# Designing a minibinder against an ADF-H domain protein

Our target is an ADF-H domain-containing protein from *Blepharisma stoltei*.

Target sequence: MVDANLNVDDACVNAFNRLKLTKDIRFVIFKVEGESQVIVERVGDLASTYQDFVSSLPHNEPRFVVYDYEFRKDDGITSNKIVFIHWSPDNSIVKNKMIYASTKENLKRRFSGIHREVQACSVSEVEESEIVQALR

Starting binder: SVVTSRRLLARSVGLPERSSPEGEEALARAFIAYMFPNATDLELTAEEVIAEGVRRYTFTFRSRGRRYRFVVEVDGDTVRLSPEELPQ

Co-folded model of the target and the binder:
Amino acid sequence: MVDANLNVDDACVNAFNRLKLTKDIRFVIFKVEGESQVIVERVGDLASTYQDFVSSLPHNEPRFVVYDYEFRKDDGITSNKIVFIHWSPDNSIVKNKMIYASTKENLKRRFSGIHREVQACSVSEVEESEIVQALR
Amino acid sequence: SVVTSRRLLARSVGLPERSSPEGEEALARAFIAYMFPNATDLELTAEEVIAEGVRRYTFTFRSRGRRYRFVVEVDGDTVRLSPEELPQ
């Protein structure tokens, strides 16, 4: 029996602050480790493309993601919006899907300034055009 | 199975915390629909009092060509979630 009220490793909050406040990373991928805590699995630097992010997602395991999406206007001015993505691919083990779904609020409540939250169950649901549309 | 709290589940699906059987059923249904957004035929097939103050809700549904039974047991503020894929 797994308690879904998992501990959130301090590194998760630190990584989110780098993304939101320091603005020196593009995305963070979070993973449930050992059915006991949420940890940072991967950080994407500012040179990371959206495709680099999508390619980092496991095909058969859930993850949580924060992505700092940069909109560039014609005048060179940029606007940034943060999306929280619950990656829950359809072929994940059901126990894992349940652990992530149940603990999502433990992680998300540590983050302020999320513009949108999405759940994606397939690559098509996490495509860049879908995320851009969700952020508008 | 996974154990969580009524409060955390309710927040995750945007529903109020309610202790009535109707409120508990709505919470369980909303959480299952969140976990399995492609679910069809989501039905409550049993609702039982299994001990003093403990209610069990059994759902069945289909998702992506597979059948599931999802048991939700509510014991005060504690919720136990037990999904299971059914054979063909």

Every structure and every effect on binding that we discuss comes from computation, not experiment.

## 1. Thr4→Ile

It seems from the prediction that Thr4→Ile in the starting binder favors binding. On the binder's first strand, threonine only grazes the target's Ala4 and Ser102. Isoleucine packs against both, probably because its larger, nonpolar side chain fills the space better. The binder's Leu8 also picks up target Glu105. This candidate becomes our reference, the design we build on and compare with.

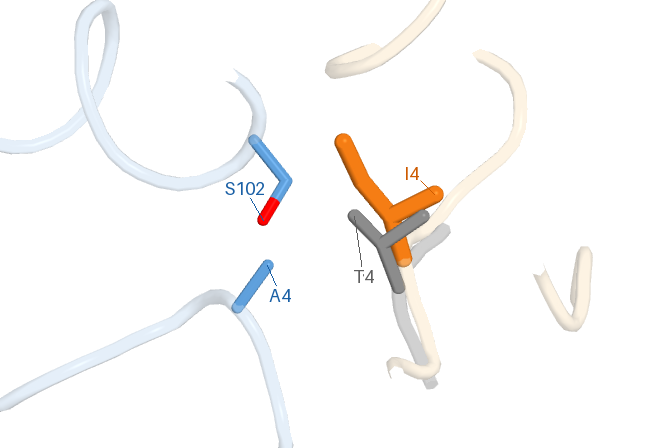
Thr4→Ile beside target Ala4 and Ser102, with the old side chain gray, the new one orange and target residues blue. The close-ups each come from a single predicted structure, whose polar contacts are dashed; only those that persist from model to model count as bonds in the text.

## 2. Ser1→Tyr and Arg11→Asp

Ser1→Tyr with Arg11→Asp leaves the binder's predicted hold about as it was. At the binder's tip, tyrosine keeps serine's backbone hydrogen bond to target Val2 and adds packing on Met1. In the first helix, aspartate still touches target Glu105 and removes a positive charge near Arg109. That sounds helpful, yet brings no net gain, so the reference stays.

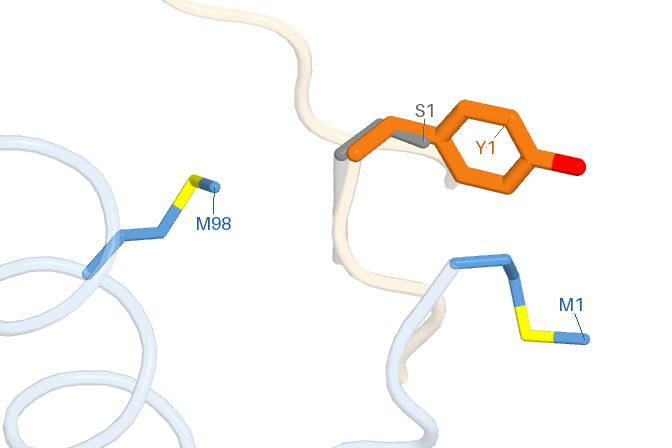
Ser1→Tyr, shown with target Met1 and Met98.

## 3. Asn38→Arg and Arg64→Leu

Asn38→Arg with Arg64→Leu is computed to be favorable for binding. Both sit in binder loops. Asn38 hardly reaches the target's Asp90, whereas arginine forms salt bridges to both Asp90 and Glu125. Leu64 gives up the old arginine's bridge to Asp90 but still packs there. The positive charge has moved to where it can serve both acids, a plausible explanation, though we cannot separate the substitutions. Both enter the reference.

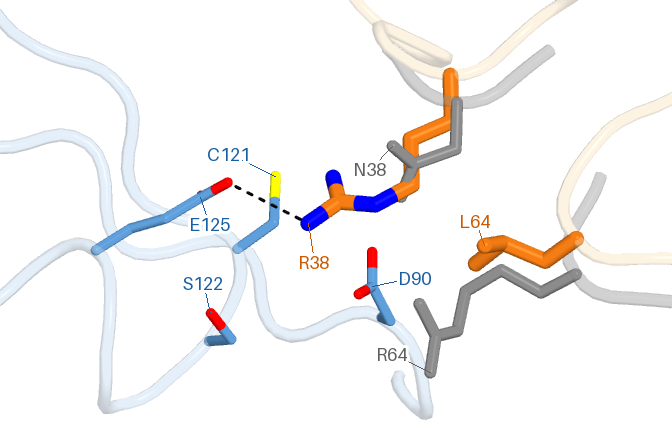
Asn38→Arg and Arg64→Leu, with target Asp90, Cys121, Ser122 and Glu125.

## 4. Val3→Ile and Arg11→Lys

With Val3→Ile and Arg11→Lys on the binder, predicted binding is flat against the reference. Isoleucine repeats what valine does in the first strand, packing on target Met1 and making backbone hydrogen bonds to Val2 and Ala4. Lysine, like arginine, merely brushes target Glu105 and Arg109. The chemistry hardly changes, and we keep neither.

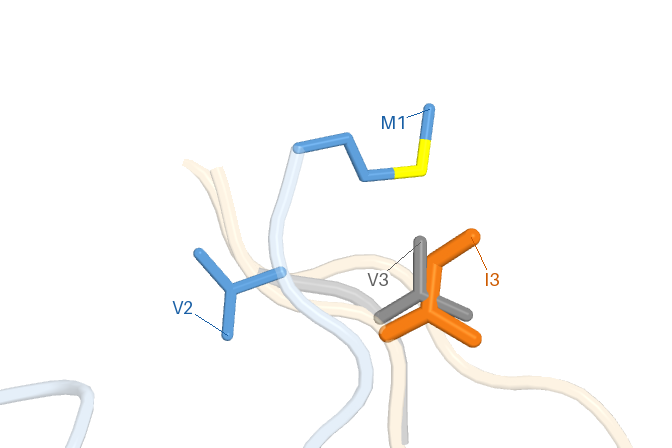
Val3→Ile next to target Met1 and Val2.

## 5. Val3→Ile

According to the prediction, the variant with Val3→Ile alone binds much like the reference. The longer side chain reaches target Asp3 as well as Met1, while the backbone pairing is unchanged. Perhaps that pairing is what counts here, and both residues suit a strand. The reference stands.

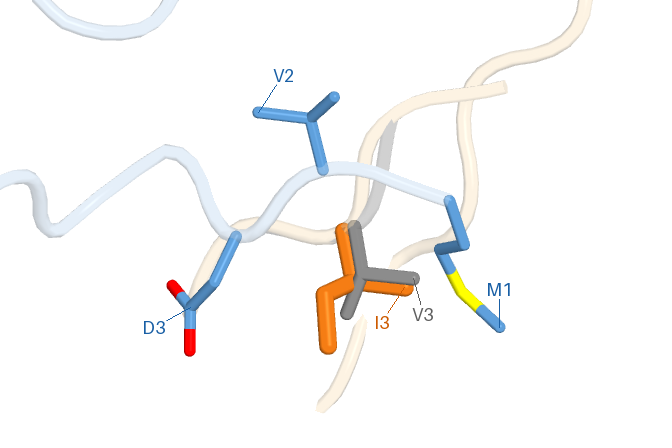
Val3→Ile with target Met1, Val2 and Asp3.

## 6. Leu8→Glu and Pro37→Tyr

It seems that Leu8→Glu with Pro37→Tyr is strongly unfavorable to modelled binding. In the first helix, glutamate trades leucine's packing on target Ala4 and Glu105 for a salt bridge to Arg109. In the loop after the second helix, tyrosine keeps proline's contact with target Cys121 and adds Glu125. Lost packing or a less rigid loop could be responsible, but the contacts do not settle it. We discard the pair.

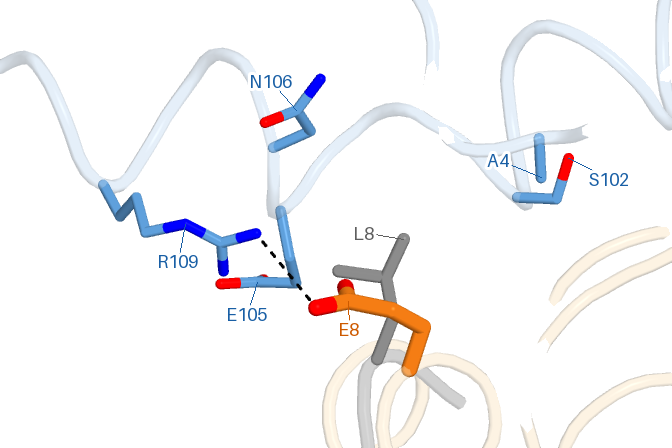
Leu8→Glu among target Ala4, Ser102, Glu105, Asn106 and Arg109.

## 7. Leu8→Tyr and Tyr34→Asn

Leu8→Tyr with Tyr34→Asn leaves the predicted hold far looser than the reference's. Tyr8 lies along target Ser102, Thr103, Glu105 and Asn106, hydrogen bonding to their backbone. But look at the binder's second helix. Tyr34 hydrogen bonds to target His86 and Lys104 and packs against them, Ala101 and Gln119. Asparagine retains only the backbone hydrogen bond to Gln119. Losing that ring is the likelier cause, although both changes could contribute. Neither stays.

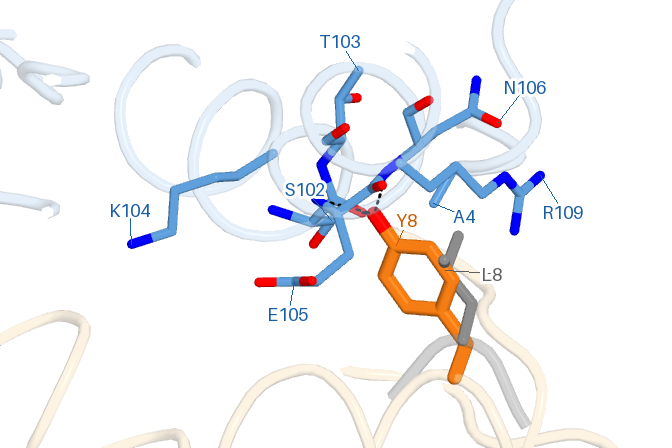
Leu8→Tyr with target Ala4, the stretch from Ser102 to Asn106, and Arg109.

## 8. Pro37→Gln and Leu81→Ala

Pro37→Gln with Leu81→Ala is unfavorable for predicted binding. Glutamine keeps the loop against target Cys121 and adds a hydrogen bond to Gln119. On the binder's fifth strand, alanine, like leucine, scarcely touches target Met98. Meanwhile, the binder's Val2, Ile4 and Leu8 all lose their packing on target Ala4. Removing a proline or shrinking a hydrophobic side chain may shift how the binder sits. We keep the reference.

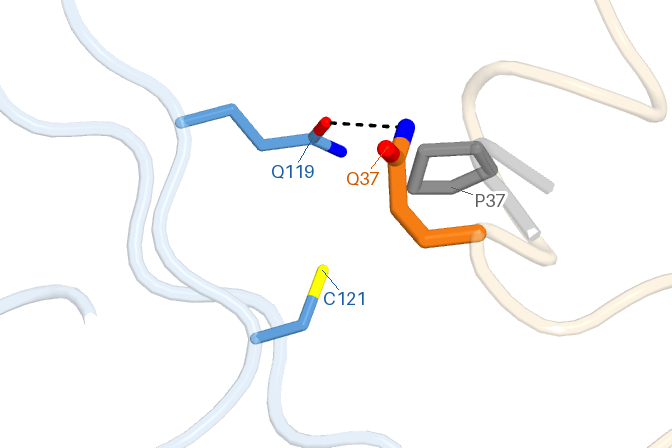
Pro37→Gln beside target Gln119 and Cys121.

## 9. Val3→Ile and Leu8→Asp

With Val3→Ile and Leu8→Asp on the binder, predicted binding goes up against the reference. Ile3 keeps valine's contacts. Asp8 gives up target Ala4, stays against Glu105 and forms a salt bridge with Arg109. Elsewhere, binder Ser12 gains a backbone hydrogen bond to target Lys104, and binder Tyr68 meets Val94, though binder Met35 loses some packing.

Since Val3→Ile alone is neutral, aspartate probably supplies the gain. Recall that glutamate makes the same bridge in a candidate that fares badly, so either side-chain length matters or the accompanying Pro37→Tyr masks the benefit. Ile3 and Asp8 join the reference.

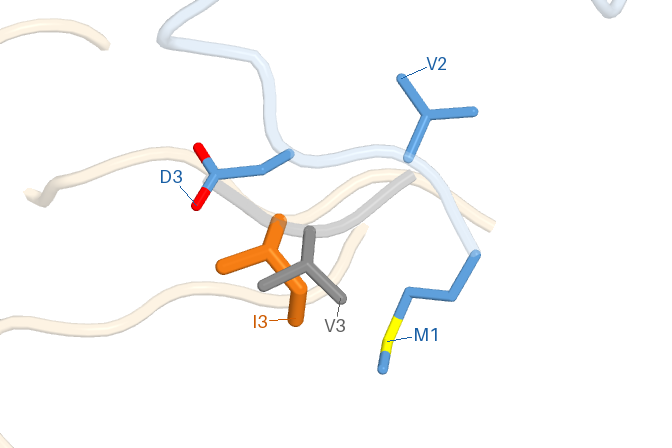
Val3→Ile alongside target Met1, Val2 and Asp3.

## 10. Ile4→Val and Leu81→Arg

According to the prediction, the Ile4→Val and Leu81→Arg variant binds far worse than the reference. The model cannot place it reliably, so we have only the old contacts to go on. Ile4 packs on target Ala4 and Ser102, while Leu81 lies at the edge of contact with Met98 and Ser102. Valine may underfill its site, and arginine may bring charge into nonpolar surroundings. We drop both.

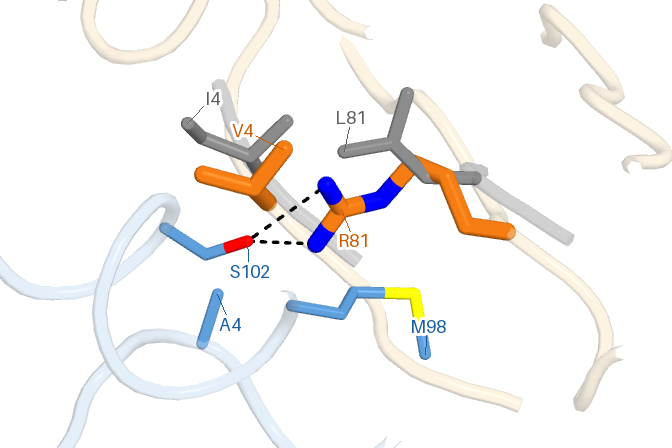
Ile4→Val and Leu81→Arg, with target Ala4, Met98 and Ser102.

## 11. Ser1→Gly and Pro37→Tyr

It seems that Ser1→Gly with Pro37→Tyr works against computed binding. Glycine preserves the backbone hydrogen bond to target Val2. Tyr37 again touches target Cys121 and Glu125, but its binder neighbor Arg38 loses the salt bridge to Asp90. We may suspect that proline holds this loop in position for the arginine, though glycine could also loosen the binder's tip. The reference is unchanged.

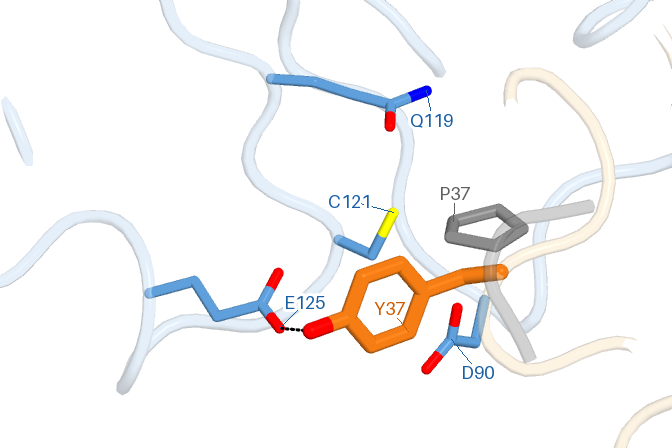
Pro37→Tyr with target Asp90, Gln119, Cys121 and Glu125.

## 12. Ile3→Pro and Phe31→Leu

Ile3→Pro with Phe31→Leu leaves the modelled hold much looser than the reference's. Proline still touches target Met1, but it has no amide hydrogen and fits strands poorly. The backbone bonds to target Val2 and Ala4 disappear, as does the one from binder Ser1. In the second helix, leucine loses phenylalanine's contact with target Ala101. The broken strand pairing is the natural suspect, though it is not tested alone. We keep neither.

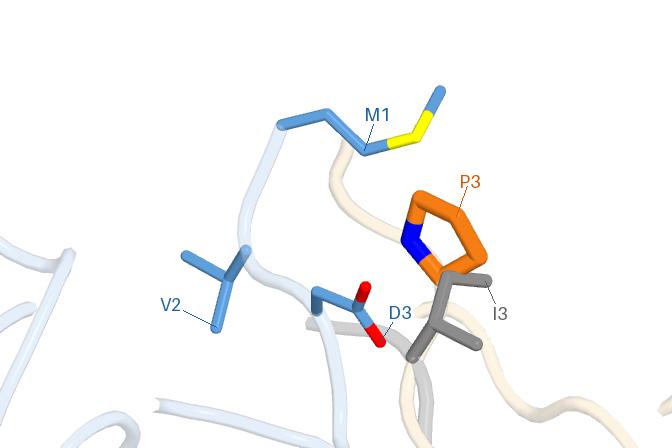
Ile3→Pro beside target Met1, Val2 and Asp3.

## 13. Ile3→Leu and Tyr34→Glu

Ile3→Leu with Tyr34→Glu is predicted to be unfavorable for binding. Leucine preserves the strand's contacts. Glu34 keeps the backbone bond to target Gln119 and forms a salt bridge with Lys104, but it gives up the ring's packing and the hydrogen bond to His86. It also sits near the target's negatively charged Glu117. A salt bridge appears to be poor compensation for this tyrosine, and the reference stays.

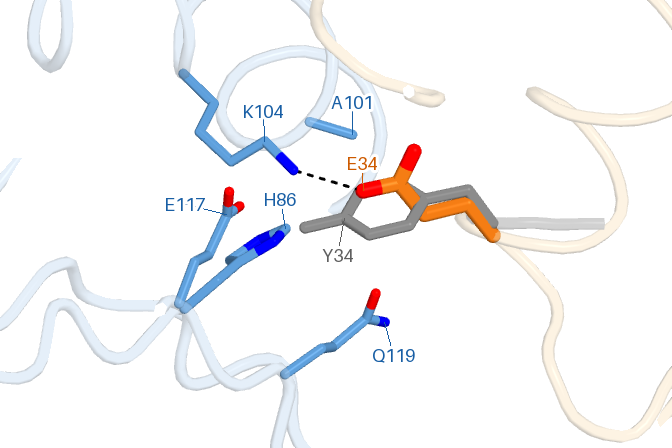
Tyr34→Glu among target His86, Ala101, Lys104, Glu117 and Gln119.

## 14. Phe36→Ser and Phe70→Ser

With Phe36→Ser and Phe70→Ser on the binder, predicted binding falls far below the reference, and no trustworthy bound arrangement emerges. In the reference, the loop residue Phe36 rests on target Val94, while Phe70, on the fourth strand, only skims Met98. Replacing these rings with small polar groups may damage both the hydrophobic interface and the binder's own core. We set this candidate aside.

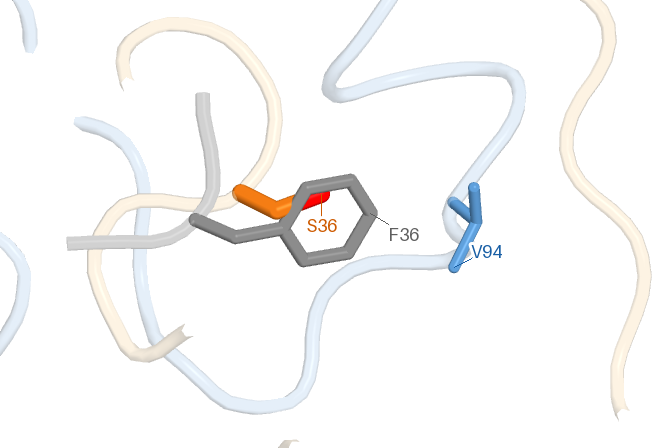
Phe36→Ser near target Val94, with the variant laid onto the reference's pose.

## 15. Leu81→Ile

According to the prediction, the Leu81→Ile variant binds about as well as the reference. Isoleucine packs on target Met98, which leucine only grazes. Other contacts shuffle: binder Val2, for example, gains target Ile99 but loses target Val2 and Ala4. Such trades may cancel out, and a similarly sized hydrophobic residue appears tolerated. We retain leucine.

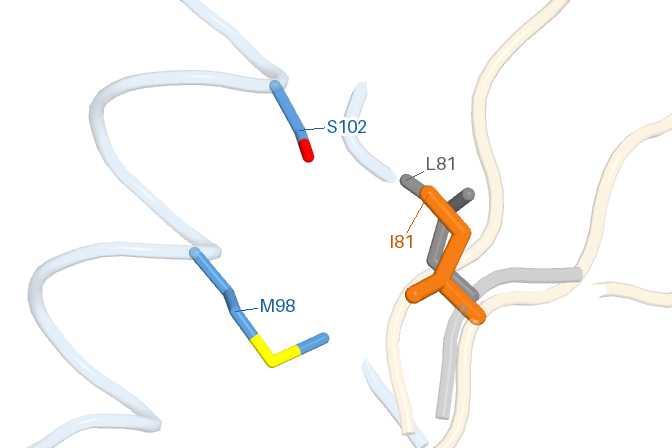
Leu81→Ile with target Met98 and Ser102.

## 16. Ile3→Val

It seems that Ile3→Val is inconsequential for predicted binding. Valine keeps the packing on target Met1 and the backbone bonds to Val2 and Ala4. Because Asp8 is still present, this reversal supports crediting aspartate for the gain in candidate 9. The reference keeps Ile3.

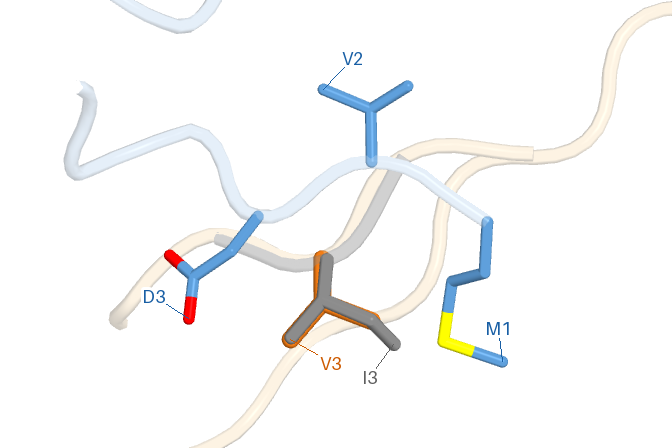
Ile3→Val next to target Met1, Val2 and Asp3.

## 17. Phe31→Tyr and Phe36→Asn

Phe31→Tyr with Phe36→Asn leaves the predicted hold looser than the reference's. Tyr31 stays on target Ala101 and adds hydrogen bonds to Ser102 and the backbone of Met98. Asn36, however, loses phenylalanine's packing on target Val94 and finds no lasting partner. The missing hydrophobic contact may outweigh the new bonds, though burying tyrosine's hydroxyl could carry its own cost. Neither substitution is kept.

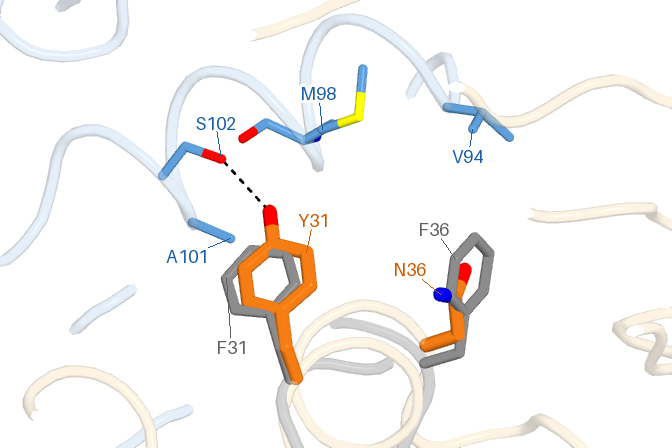
Phe31→Tyr and Phe36→Asn, with target Val94, Met98, Ala101 and Ser102.

## What this target wants

Our best design is candidate 9, carrying Val3→Ile, Thr4→Ile, Leu8→Asp, Asn38→Arg and Arg64→Leu. Its interface is confidently modelled, and it is predicted to bind far better than the starting binder.

Final binder: SVIISRRDLARSVGLPERSSPEGEEALARAFIAYMFPRATDLELTAEEVIAEGVRRYTFTFRSLGRRYRFVVEVDGDTVRLSPEELPQ

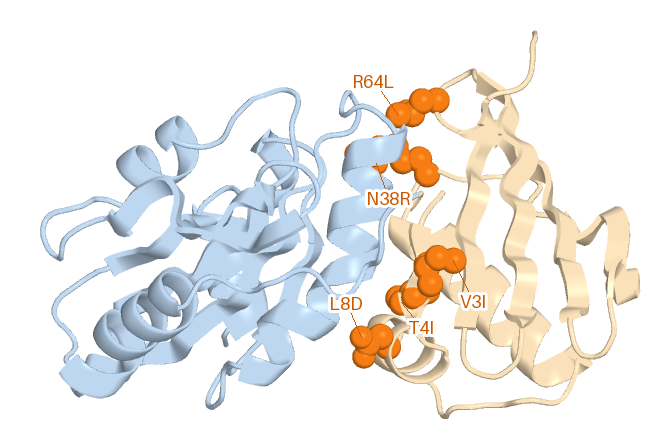
The final complex, with the target pale blue, the binder pale orange and side chains that differ from the start as orange spheres.

The predictions favor a binder strand whose backbone pairs with the target's Val2 and Ala4. Valine and isoleucine serve equally at binder position 3, while position 4 prefers isoleucine to threonine against target Ala4 and Ser102.

Across the middle, they favor hydrophobic side chains: the binder's Phe31 on target Ala101, Met35 on Lys97 and Met98, Phe36 and Tyr68 on Val94, and Pro83 on Val94 and Met98. Binder Tyr34 appears to be an anchor, combining ring packing with hydrogen bonds to target His86 and Lys104. Position 81 accepts leucine or isoleucine.

Around this center, they favor complementary charges: binder Asp8 facing target Arg109, and binder Arg38 between target Asp90 and Glu125, with Leu64 alongside and Pro37 retained.

The predictions discourage proline in the pairing strand, replacing Tyr34 or Pro37, and small or polar residues at binder positions 36, 70 and 81. Those warnings come from paired substitutions, so each remains an inference. Throughout, a new hydrogen bond or salt bridge has to be weighed against the packing and backbone geometry given up with it.